# Substitutions in a nanobody against a ricin B lectin domain protein

The target was a ricin B lectin domain-containing protein from Entomobryomorpha.

Target sequence: MGTRVIKLLVHFTVLCILCSNSNAETDFEDGKFFIVSSVATGKAMTLSGGPTFPKGASVVTSAWIARDTQTWLALAESSKKEGRVIGGSKKFVLIPQQQSWNWKDFVSNGDVNITLETLPPNTMVLTLDSTAVNLTQEVYADESSQKWVVEDVGEGEVLIKNWGNQQCIRNFDHKNLNFLENIRKRIDNFFGVFRKKKPSPLGTLACASEDISERWTLEPAYVLNFKSG

Starting nanobody, numbered sequentially rather than by an antibody scheme: QVQLVESGGGLVQAGGSLRLSCAASGRTSRTRVMGWFRQAPGKERESVAAIVTRSGYPHYADSVKGRFTISRDNSKNTVYLQMNSLKPEDTAVYYCAASERYGFGLEGFYDYWGQGTQVTVSS

A model of the two together, with the target as the first chain:
Amino acid sequence: MGTRVIKLLVHFTVLCILCSNSNAETDFEDGKFFIVSSVATGKAMTLSGGPTFPKGASVVTSAWIARDTQTWLALAESSKKEGRVIGGSKKFVLIPQQQSWNWKDFVSNGDVNITLETLPPNTMVLTLDSTAVNLTQEVYADESSQKWVVEDVGEGEVLIKNWGNQQCIRNFDHKNLNFLENIRKRIDNFFGVFRKKKPSPLGTLACASEDISERWTLEPAYVLNFKSG
Amino acid sequence: QVQLVESGGGLVQAGGSLRLSCAASGRTSRTRVMGWFRQAPGKERESVAAIVTRSGYPHYADSVKGRFTISRDNSKNTVYLQMNSLKPEDTAVYYCAASERYGFGLEGFYDYWGQGTQVTVSS
Repeated sequence: MGTRVIKLLVHFTVLCILCSNSNAETDFEDGKFFIVSSVATGKAMTLSGGPTFPKGASVVTSAWIARDTQTWLALAESSKKEGRVIGGSKKFVLIPQQQSWNWKDFVSNGDVNITLETLPPNTMVLTLDSTAVNLTQEVYADESSQKWVVEDVGEGEVLIKNWGNQQCIRNFDHKNLNFLENIRKRIDNFFGVFRKKKPSPLGTLACASEDISERWTLEPAYVLNFKSG
Repeated sequence: QVQLVESGGGLVQAGGSLRLSCAASGRTSRTRVMGWFRQAPGKERESVAAIVTRSGYPHYADSVKGRFTISRDNSKNTVYLQMNSLKPEDTAVYYCAASERYGFGLEGFYDYWGQGTQVTVSS
């Protein structure tokens, strides 16, 4: 029995993520919600672009405040043609809880009844964009750029690899994200440009398990307080 | 089990400085965040600052940003809060807290708490 169960505060802003075990997970689980946190900064993977959250909205990191923009449903790609994974992990599609449709139509007894085959039309998913530079939300289209594979790298930490380009999600807001940031700062200083600080979109770079900016934790979350119809 | 012991509290004039320390002992290897909360009389306990143990990345409440600095000595499992330009509004009991999760600002995410140290800023 887990010792980390804390009574849910019945408040509109609180999720029951404290009902899970104390350890970060080493992979996603089909049909479950997760908080995806940067080891480098402790900030959560977050859909930006509010209040409209359009197609192409950037995914960034932000301090966790229990928002549906920070909670991600993982759906496993199932093979209906009995393929076996050769030395690899399952591929997942990651769906922000923030969607235009009502979750009550897809949750029964606390369980999510959605599969990749039954997604509502125009469901938005985590995507490496067409420039292969930024993570955005885009309409699900069964593309390799929308599929993610987790690699366990110890210490309760993981790398999250894009199936399409085989590169790993990287947090560019860490202060040791040095080379490109320093070049940009030097260019800005030369031209006298002052930038307001805002979260950088997440992107991918070559996987480097030793680079803390590419390390993430996966914490299960439970979705509560669905709107009643 | 993690035990946290605060020290360094006391009385100081407005504009002065104090440095709080929080020594952690026990099973500290699973700790991902350490931080400081404070509670003034008649008010709810609020987050002040937190530090990611893996990276040293700091987080601050807006009310203390630029005046307070959180830091950590990994070799000693000790977290420090350097408080400069202190104001009477900073008067509170300061609590050290630790979490095995990344839930900044949310008191319920912190698994371990110290007993608190009083900071009093006179005008």

All structures and outcomes here were computed, and none was checked by experiment.

## Trial 1

The starting design, the first reference, received R54H+Y57N+H59W+R101K. In CDR2, R54 formed a salt bridge with target E157, Y57 lay against target T41 and H174, and H59 hydrogen-bonded to the target T41 backbone. In CDR3, R101 touched target E219.

The predicted outcome was a large loss of binding. The variant could not be placed reliably, leaving the cause unresolved.

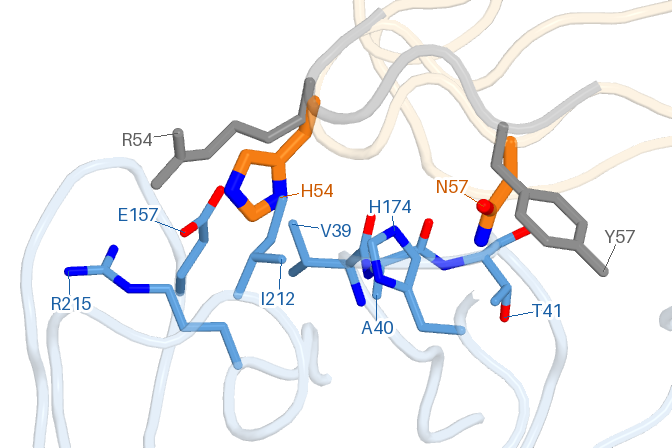
R54H and Y57N are overlaid on the reference pose near target T41, E157 and H174, with old side chains gray, new ones orange and target residues blue. Here and below, any dashes link polar atoms that lie close in one sampled model; only those that persist from model to model count as bonds in the text.

## Trial 2

R30L+R54K replaced two arginines. R30, in CDR1, hydrogen-bonded to target N23, while R54 sat among target V39, E157 and I212, near the like-charged R215.

Bearing these substitutions, the binder was predicted to bind more strongly, and it became the reference. L30 made no lasting contact, but K54 formed salt bridges with both target E155 and E157. Binder Y57 also gained a hydrogen bond to target K43, and binder R101 a salt bridge with target E219. Better charge pairing may explain the gain, although neither substitution was tested alone.

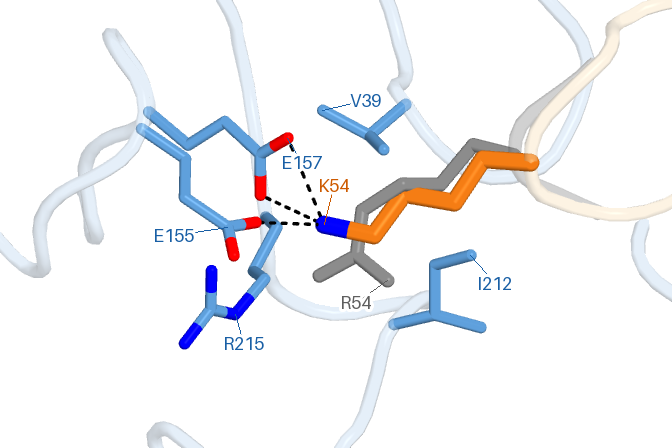
R54K is shown with target V39, E155, E157, I212 and R215.

## Trial 3

Next came Y57N+R101I+G108W+D111E. Y57 contacted target T41 and K43, and G108 grazed target I6. R101 and D111 formed salt bridges with target E219 and R4, respectively.

This variant was expected to bind far less avidly than the reference. No dependable complex emerged. Losing a ring and a charge while adding bulk offered several possible causes.

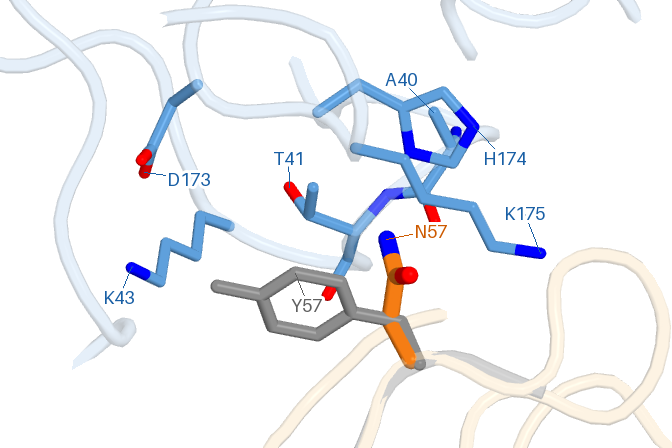
Y57N is overlaid on the reference pose near target T41, K43 and H174.

## Trial 4

Y102S+D111G shortened two CDR3 residues. Y102 rested against target S37, G42 and T217, and D111 paired with target R4.

The pair was predicted to be about neutral, so the reference stayed. S102 hydrogen-bonded to target S37 and T217, while G111 lost contact. Either the new bonds offset the losses, or the ring and salt bridge had contributed little.

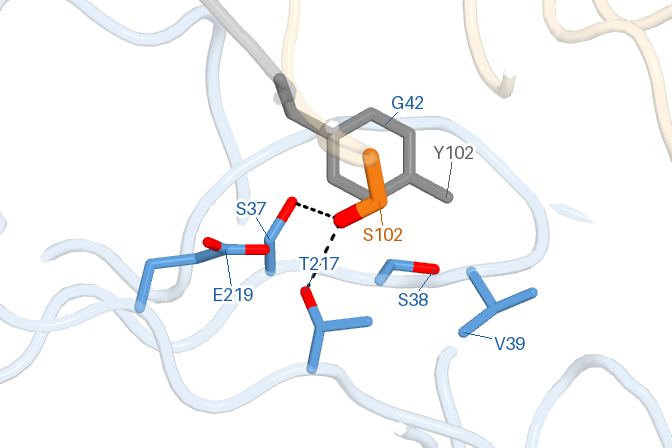
Y102S is shown with target S37, G42 and T217.

## Trial 5

R32K+R101K+Y102N+D111F changed CDR1 and CDR3. R32 bonded to target E157 and the E155 backbone, R101 paired with target E219, Y102 covered target S37, G42 and T217, and D111 paired with target R4.

The computed outcome was a gain in binding, making this the new reference. K32 lost contact, K101 kept the salt bridge and reached target W64, N102 hydrogen-bonded to target S37 and S38, and F111 lay against target R4. Binder F104 gained backbone-to-backbone hydrogen bonds with target G42 and W64, although binder Y57 left target K43. CDR3 may have seated better as a whole.

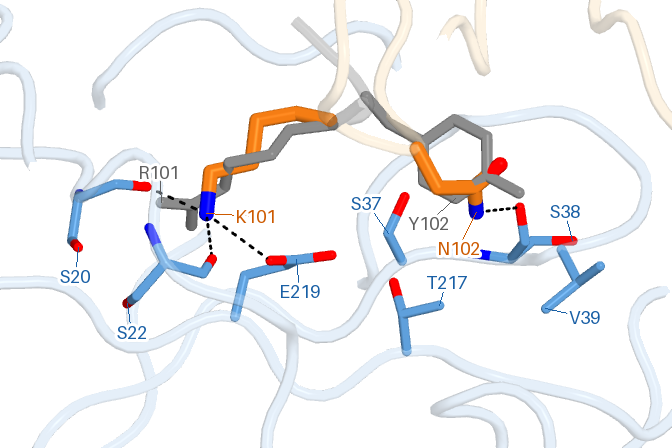
Y102N and R101K are shown with target S37, S38, T217 and E219.

## Trial 6

N102G+G103D altered neighbouring CDR3 residues. N102 bonded to target S37 and S38, and G103 lightly touched target S37, G42 and W64.

With these substitutions, the binder was predicted to bind much less strongly. Its position was uncertain. Aspartate may have crowded a spot suited to glycine, or removing the asparagine may have loosened the loop.

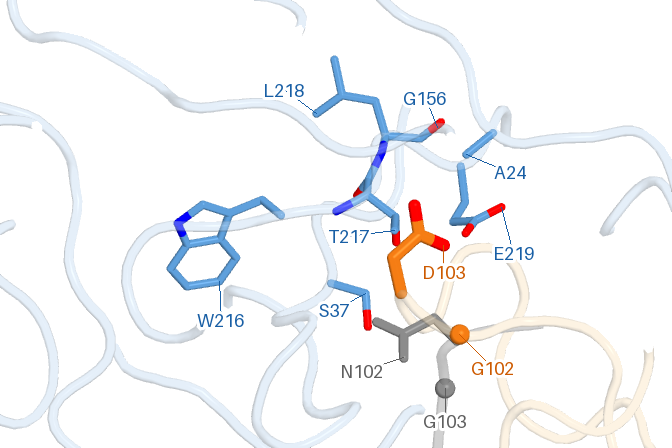
N102G and G103D are overlaid on the reference pose near target S37, T217 and E219.

## Trial 7

This trial combined V52T+Y57R+L106V+F111M. V52 and Y57 both contacted target T41, with Y57 also reaching target D173. L106 made a backbone hydrogen bond with target W64 and touched target I65, while F111 rested on target R4.

The variant was expected to bind far less avidly than the reference and had no trustworthy pose. Disturbing several nonpolar contacts together may have been too costly.

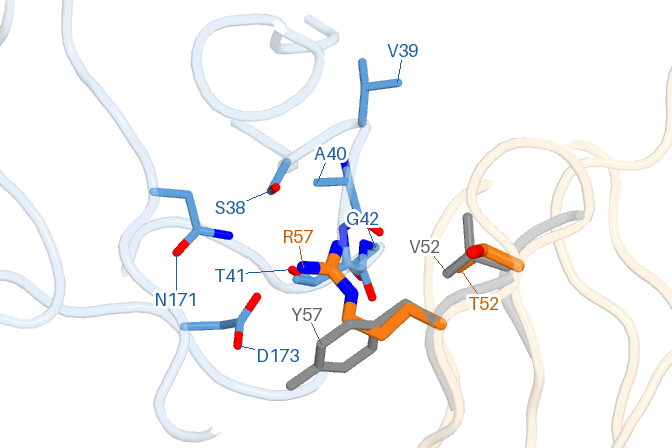
Y57R and V52T are overlaid on the reference pose near target A40, T41 and D173.

## Trial 8

Y57W+G108R enlarged two residues. Y57 lay against target T41 and D173, and G108 brushed target I6 and L8.

The pair was predicted to be highly detrimental, with no reliable binding arrangement. Tryptophan may have been too large, or arginine poorly suited to those nonpolar neighbours.

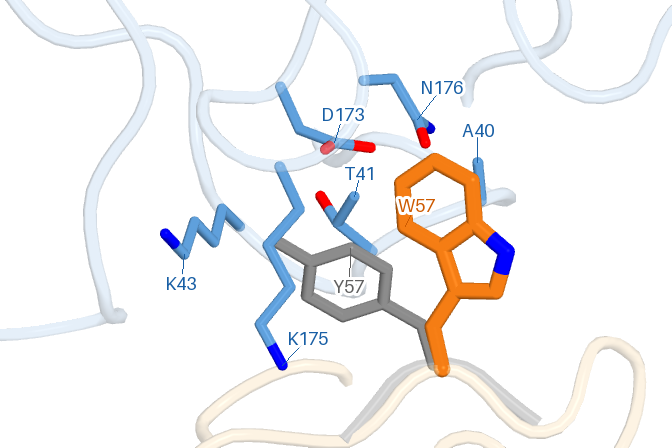
Y57W is overlaid on the reference pose near target T41, D173 and K175.

## Trial 9

G103Y+L106T changed CDR3 on either side of F104. G103 skimmed target S37, G42 and W64, and L106 contacted target W64 and I65.

The modelled outcome was a large loss of binding, with no well-defined complex. As in trial 6, a side chain at binder position 103 may have lacked room, though threonine also offered less nonpolar surface than leucine.

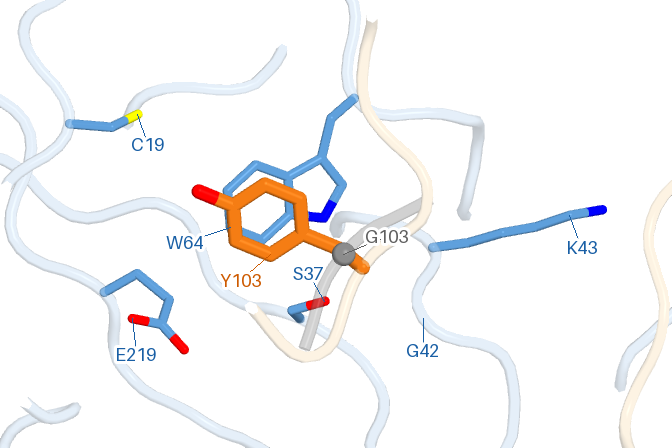
G103Y is overlaid on the reference pose near target S37, G42 and W64.

## Trial 10

K54R+E100L+F104Y+G108E came next. K54 paired with target E155 and E157, and E100 had no persistent contact. F104 bonded through its backbone to target G42 and W64, and G108 grazed target I6 and L8.

Carrying these substitutions, the binder was predicted to bind less strongly. R54 kept only the salt bridge to target E157. Y104 touched target G42, K43 and A63 but lacked the backbone bonds. E108 met target I6, and L100 stayed clear. The lost bonds were a plausible cause, consistent with lysine's apparent advantage in trial 2.

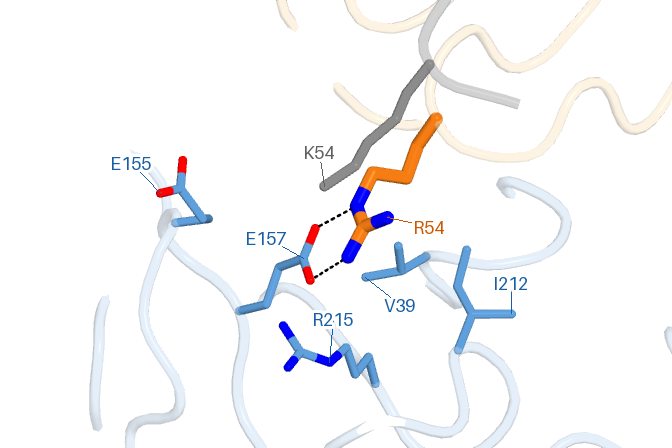
K54R is shown with target V39, E155, E157, I212 and R215.

## Trial 11

N102Y+F111D restored two starting residues. N102 hydrogen-bonded to target S37 and S38, and F111 leaned on target R4.

This variant was expected to bind less avidly than the reference. Y102 lay against target V39, G42 and T217, and D111 regained its salt bridge, but binder F104 lost both backbone bonds. This suggested that N102, F111 or both had helped in trial 5, perhaps by letting the loop's backbone meet the target.

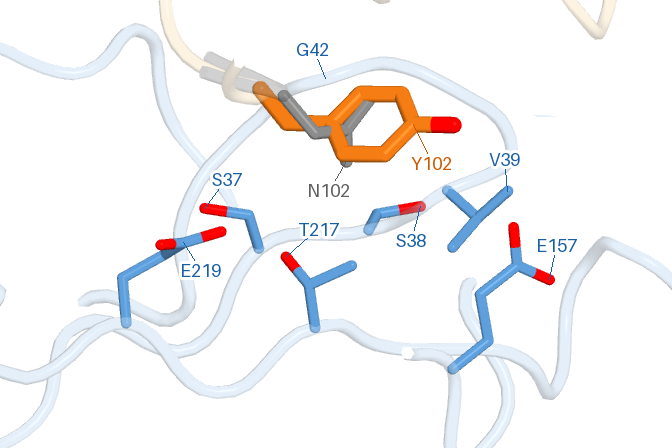
N102Y is shown with target S37, S38, V39, G42 and T217.

## Trial 12

The substitutions were P58V+K101W+F104W+F111S. P58, in CDR2, had no stable contact. K101 paired with target E219, F104 contacted target G42, A63 and W64, and F111 touched target R4.

The set was predicted to be very detrimental, and its placement was unreliable. Two tryptophans may have overfilled the CDR3 site while removing a salt bridge.

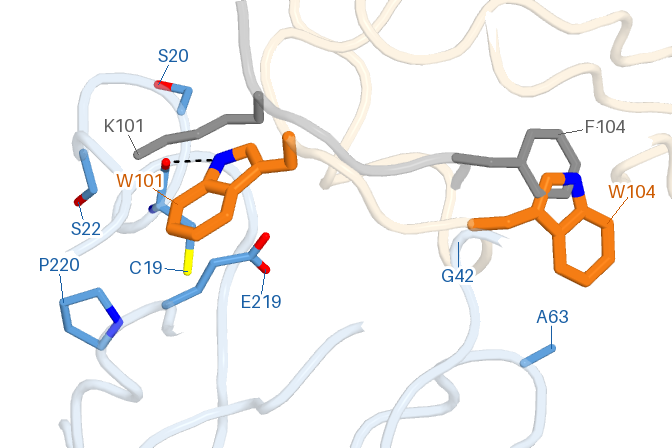
K101W and F104W are shown with target G42, A63 and E219.

## Trial 13

Y57H+F104H+L106I+F111Y kept rings as rings and leucine's size. Y57 touched target T41 and D173, F104 target A63, L106 target I65, and F111 target R4.

The predicted outcome was a large loss of binding. With no dependable pose, contacts could not explain it, but chemical similarity was apparently not enough.

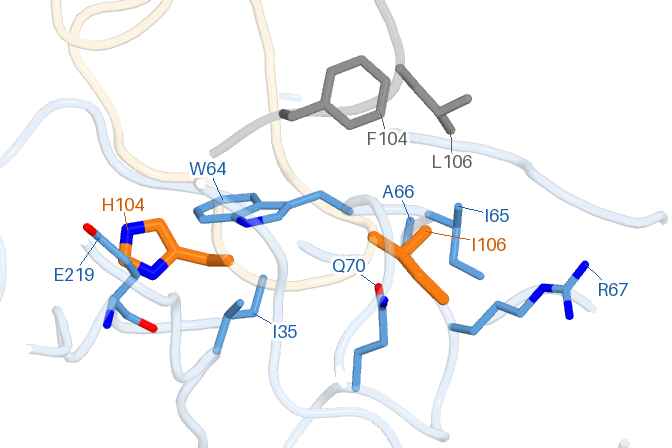
F104H and L106I are overlaid on the reference pose near target W64 and I65.

## Trial 14

S55Y+E100L changed one residue each in CDR2 and CDR3. S55 hydrogen-bonded to the target A40 backbone, while E100 made no regular contact.

With this pair, the binder was predicted to bind less strongly. Y55 traded the hydrogen bond for contact with target V39 and I212, and binder K54 lost touch with that isoleucine. The ring may have intruded on the lysine's site. L100 made no lasting contact, but it also appeared in trial 10 and could have contributed.

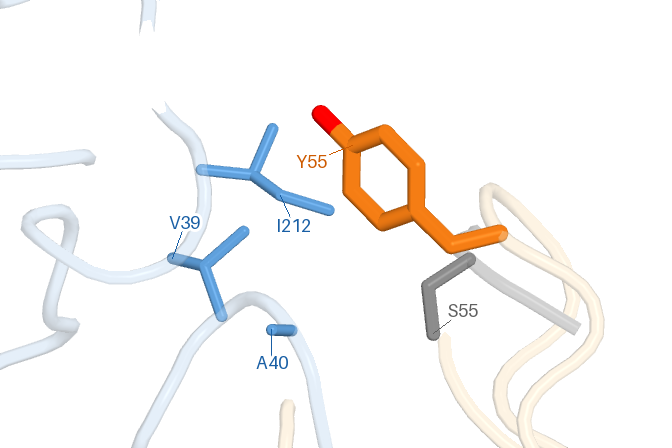
S55Y is shown with target V39, A40 and I212.

## Trial 15

Y57N+N102W+L106R+F109Y altered four contacting residues. Y57 met target T41 and D173, N102 target S37 and S38, L106 target W64 and I65, and F109 target L8, C19 and W64.

The variant was expected to bind far less avidly than the reference, and its pose was unresolved. Added charge and polarity beside the target's hydrophobic residues were among the possible causes.

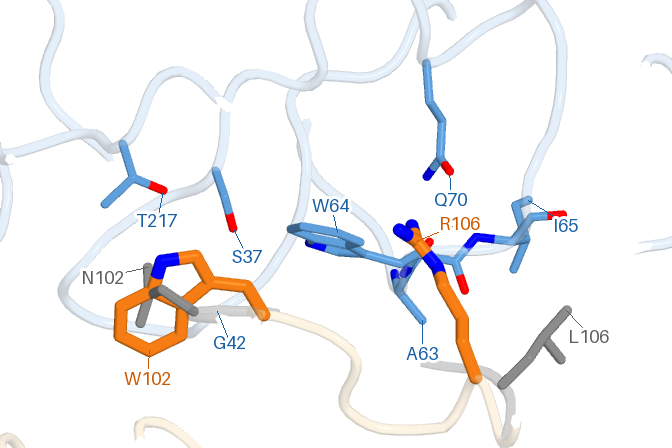
N102W and L106R are overlaid on the reference pose near target S37, W64 and I65.

## Trial 16

E100T+F104Q changed two CDR3 residues. E100 had no sustained contact, while F104 lay against target A63 and made backbone bonds to target G42 and W64.

The pair was predicted to be strongly detrimental, with no credible placement. Phenylalanine's side chain may have positioned that backbone, though an indirect role for E100 remained possible.

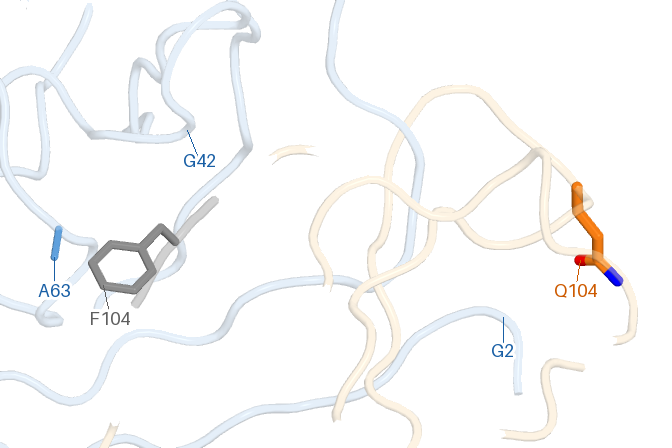
F104Q is overlaid on the reference pose near target G42 and A63.

## What the predictions favored

The best design came from trial 5 and carried R30L+R32K+R54K+R101K+Y102N+D111F. It was predicted to bind better than the start, with moderate confidence in its interface.

Final sequence: QVQLVESGGGLVQAGGSLRLSCAASGRTSLTKVMGWFRQAPGKERESVAAIVTKSGYPHYADSVKGRFTISRDNSKNTVYLQMNSLKPEDTAVYYCAASEKNGFGLEGFYFYWGQGTQVTVSS

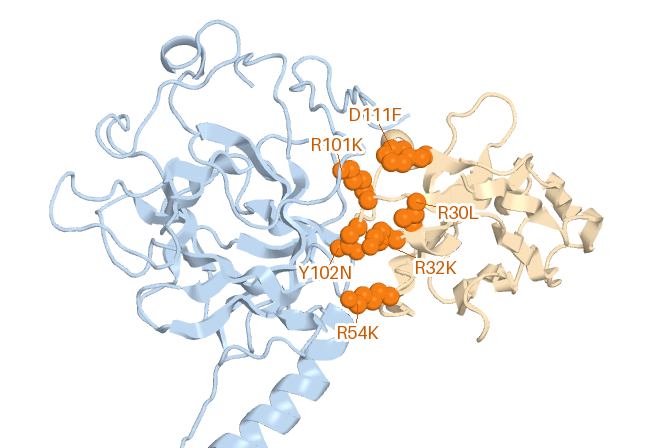
The final complex is shown with the target pale blue, the binder pale orange and side chains that differ from the start as orange spheres.

In CDR2, the predictions favored lysine at 54 to pair with target E155 and E157, and a small hydrogen-bonding serine at 55 beside target A40. Binder V52, Y57 and H59 gathered around target T41.

In CDR3, they favored a positive residue at 101 for target E219 and a small polar one at 102, preferably asparagine, for target S37 and S38. Hydrophobic F104, L106 and F109 lined the region around target W64, with backbone hydrogen bonds from the first two. Phenylalanine served at 111, where a salt bridge to target R4 appeared dispensable.

The predictions argued against enlarging binder G103, G108 or S55 and against replacing binder Y57, F104 or L106, even conservatively. Every variant that did so fared worse, although each also carried other substitutions, so these cautions remain inferences.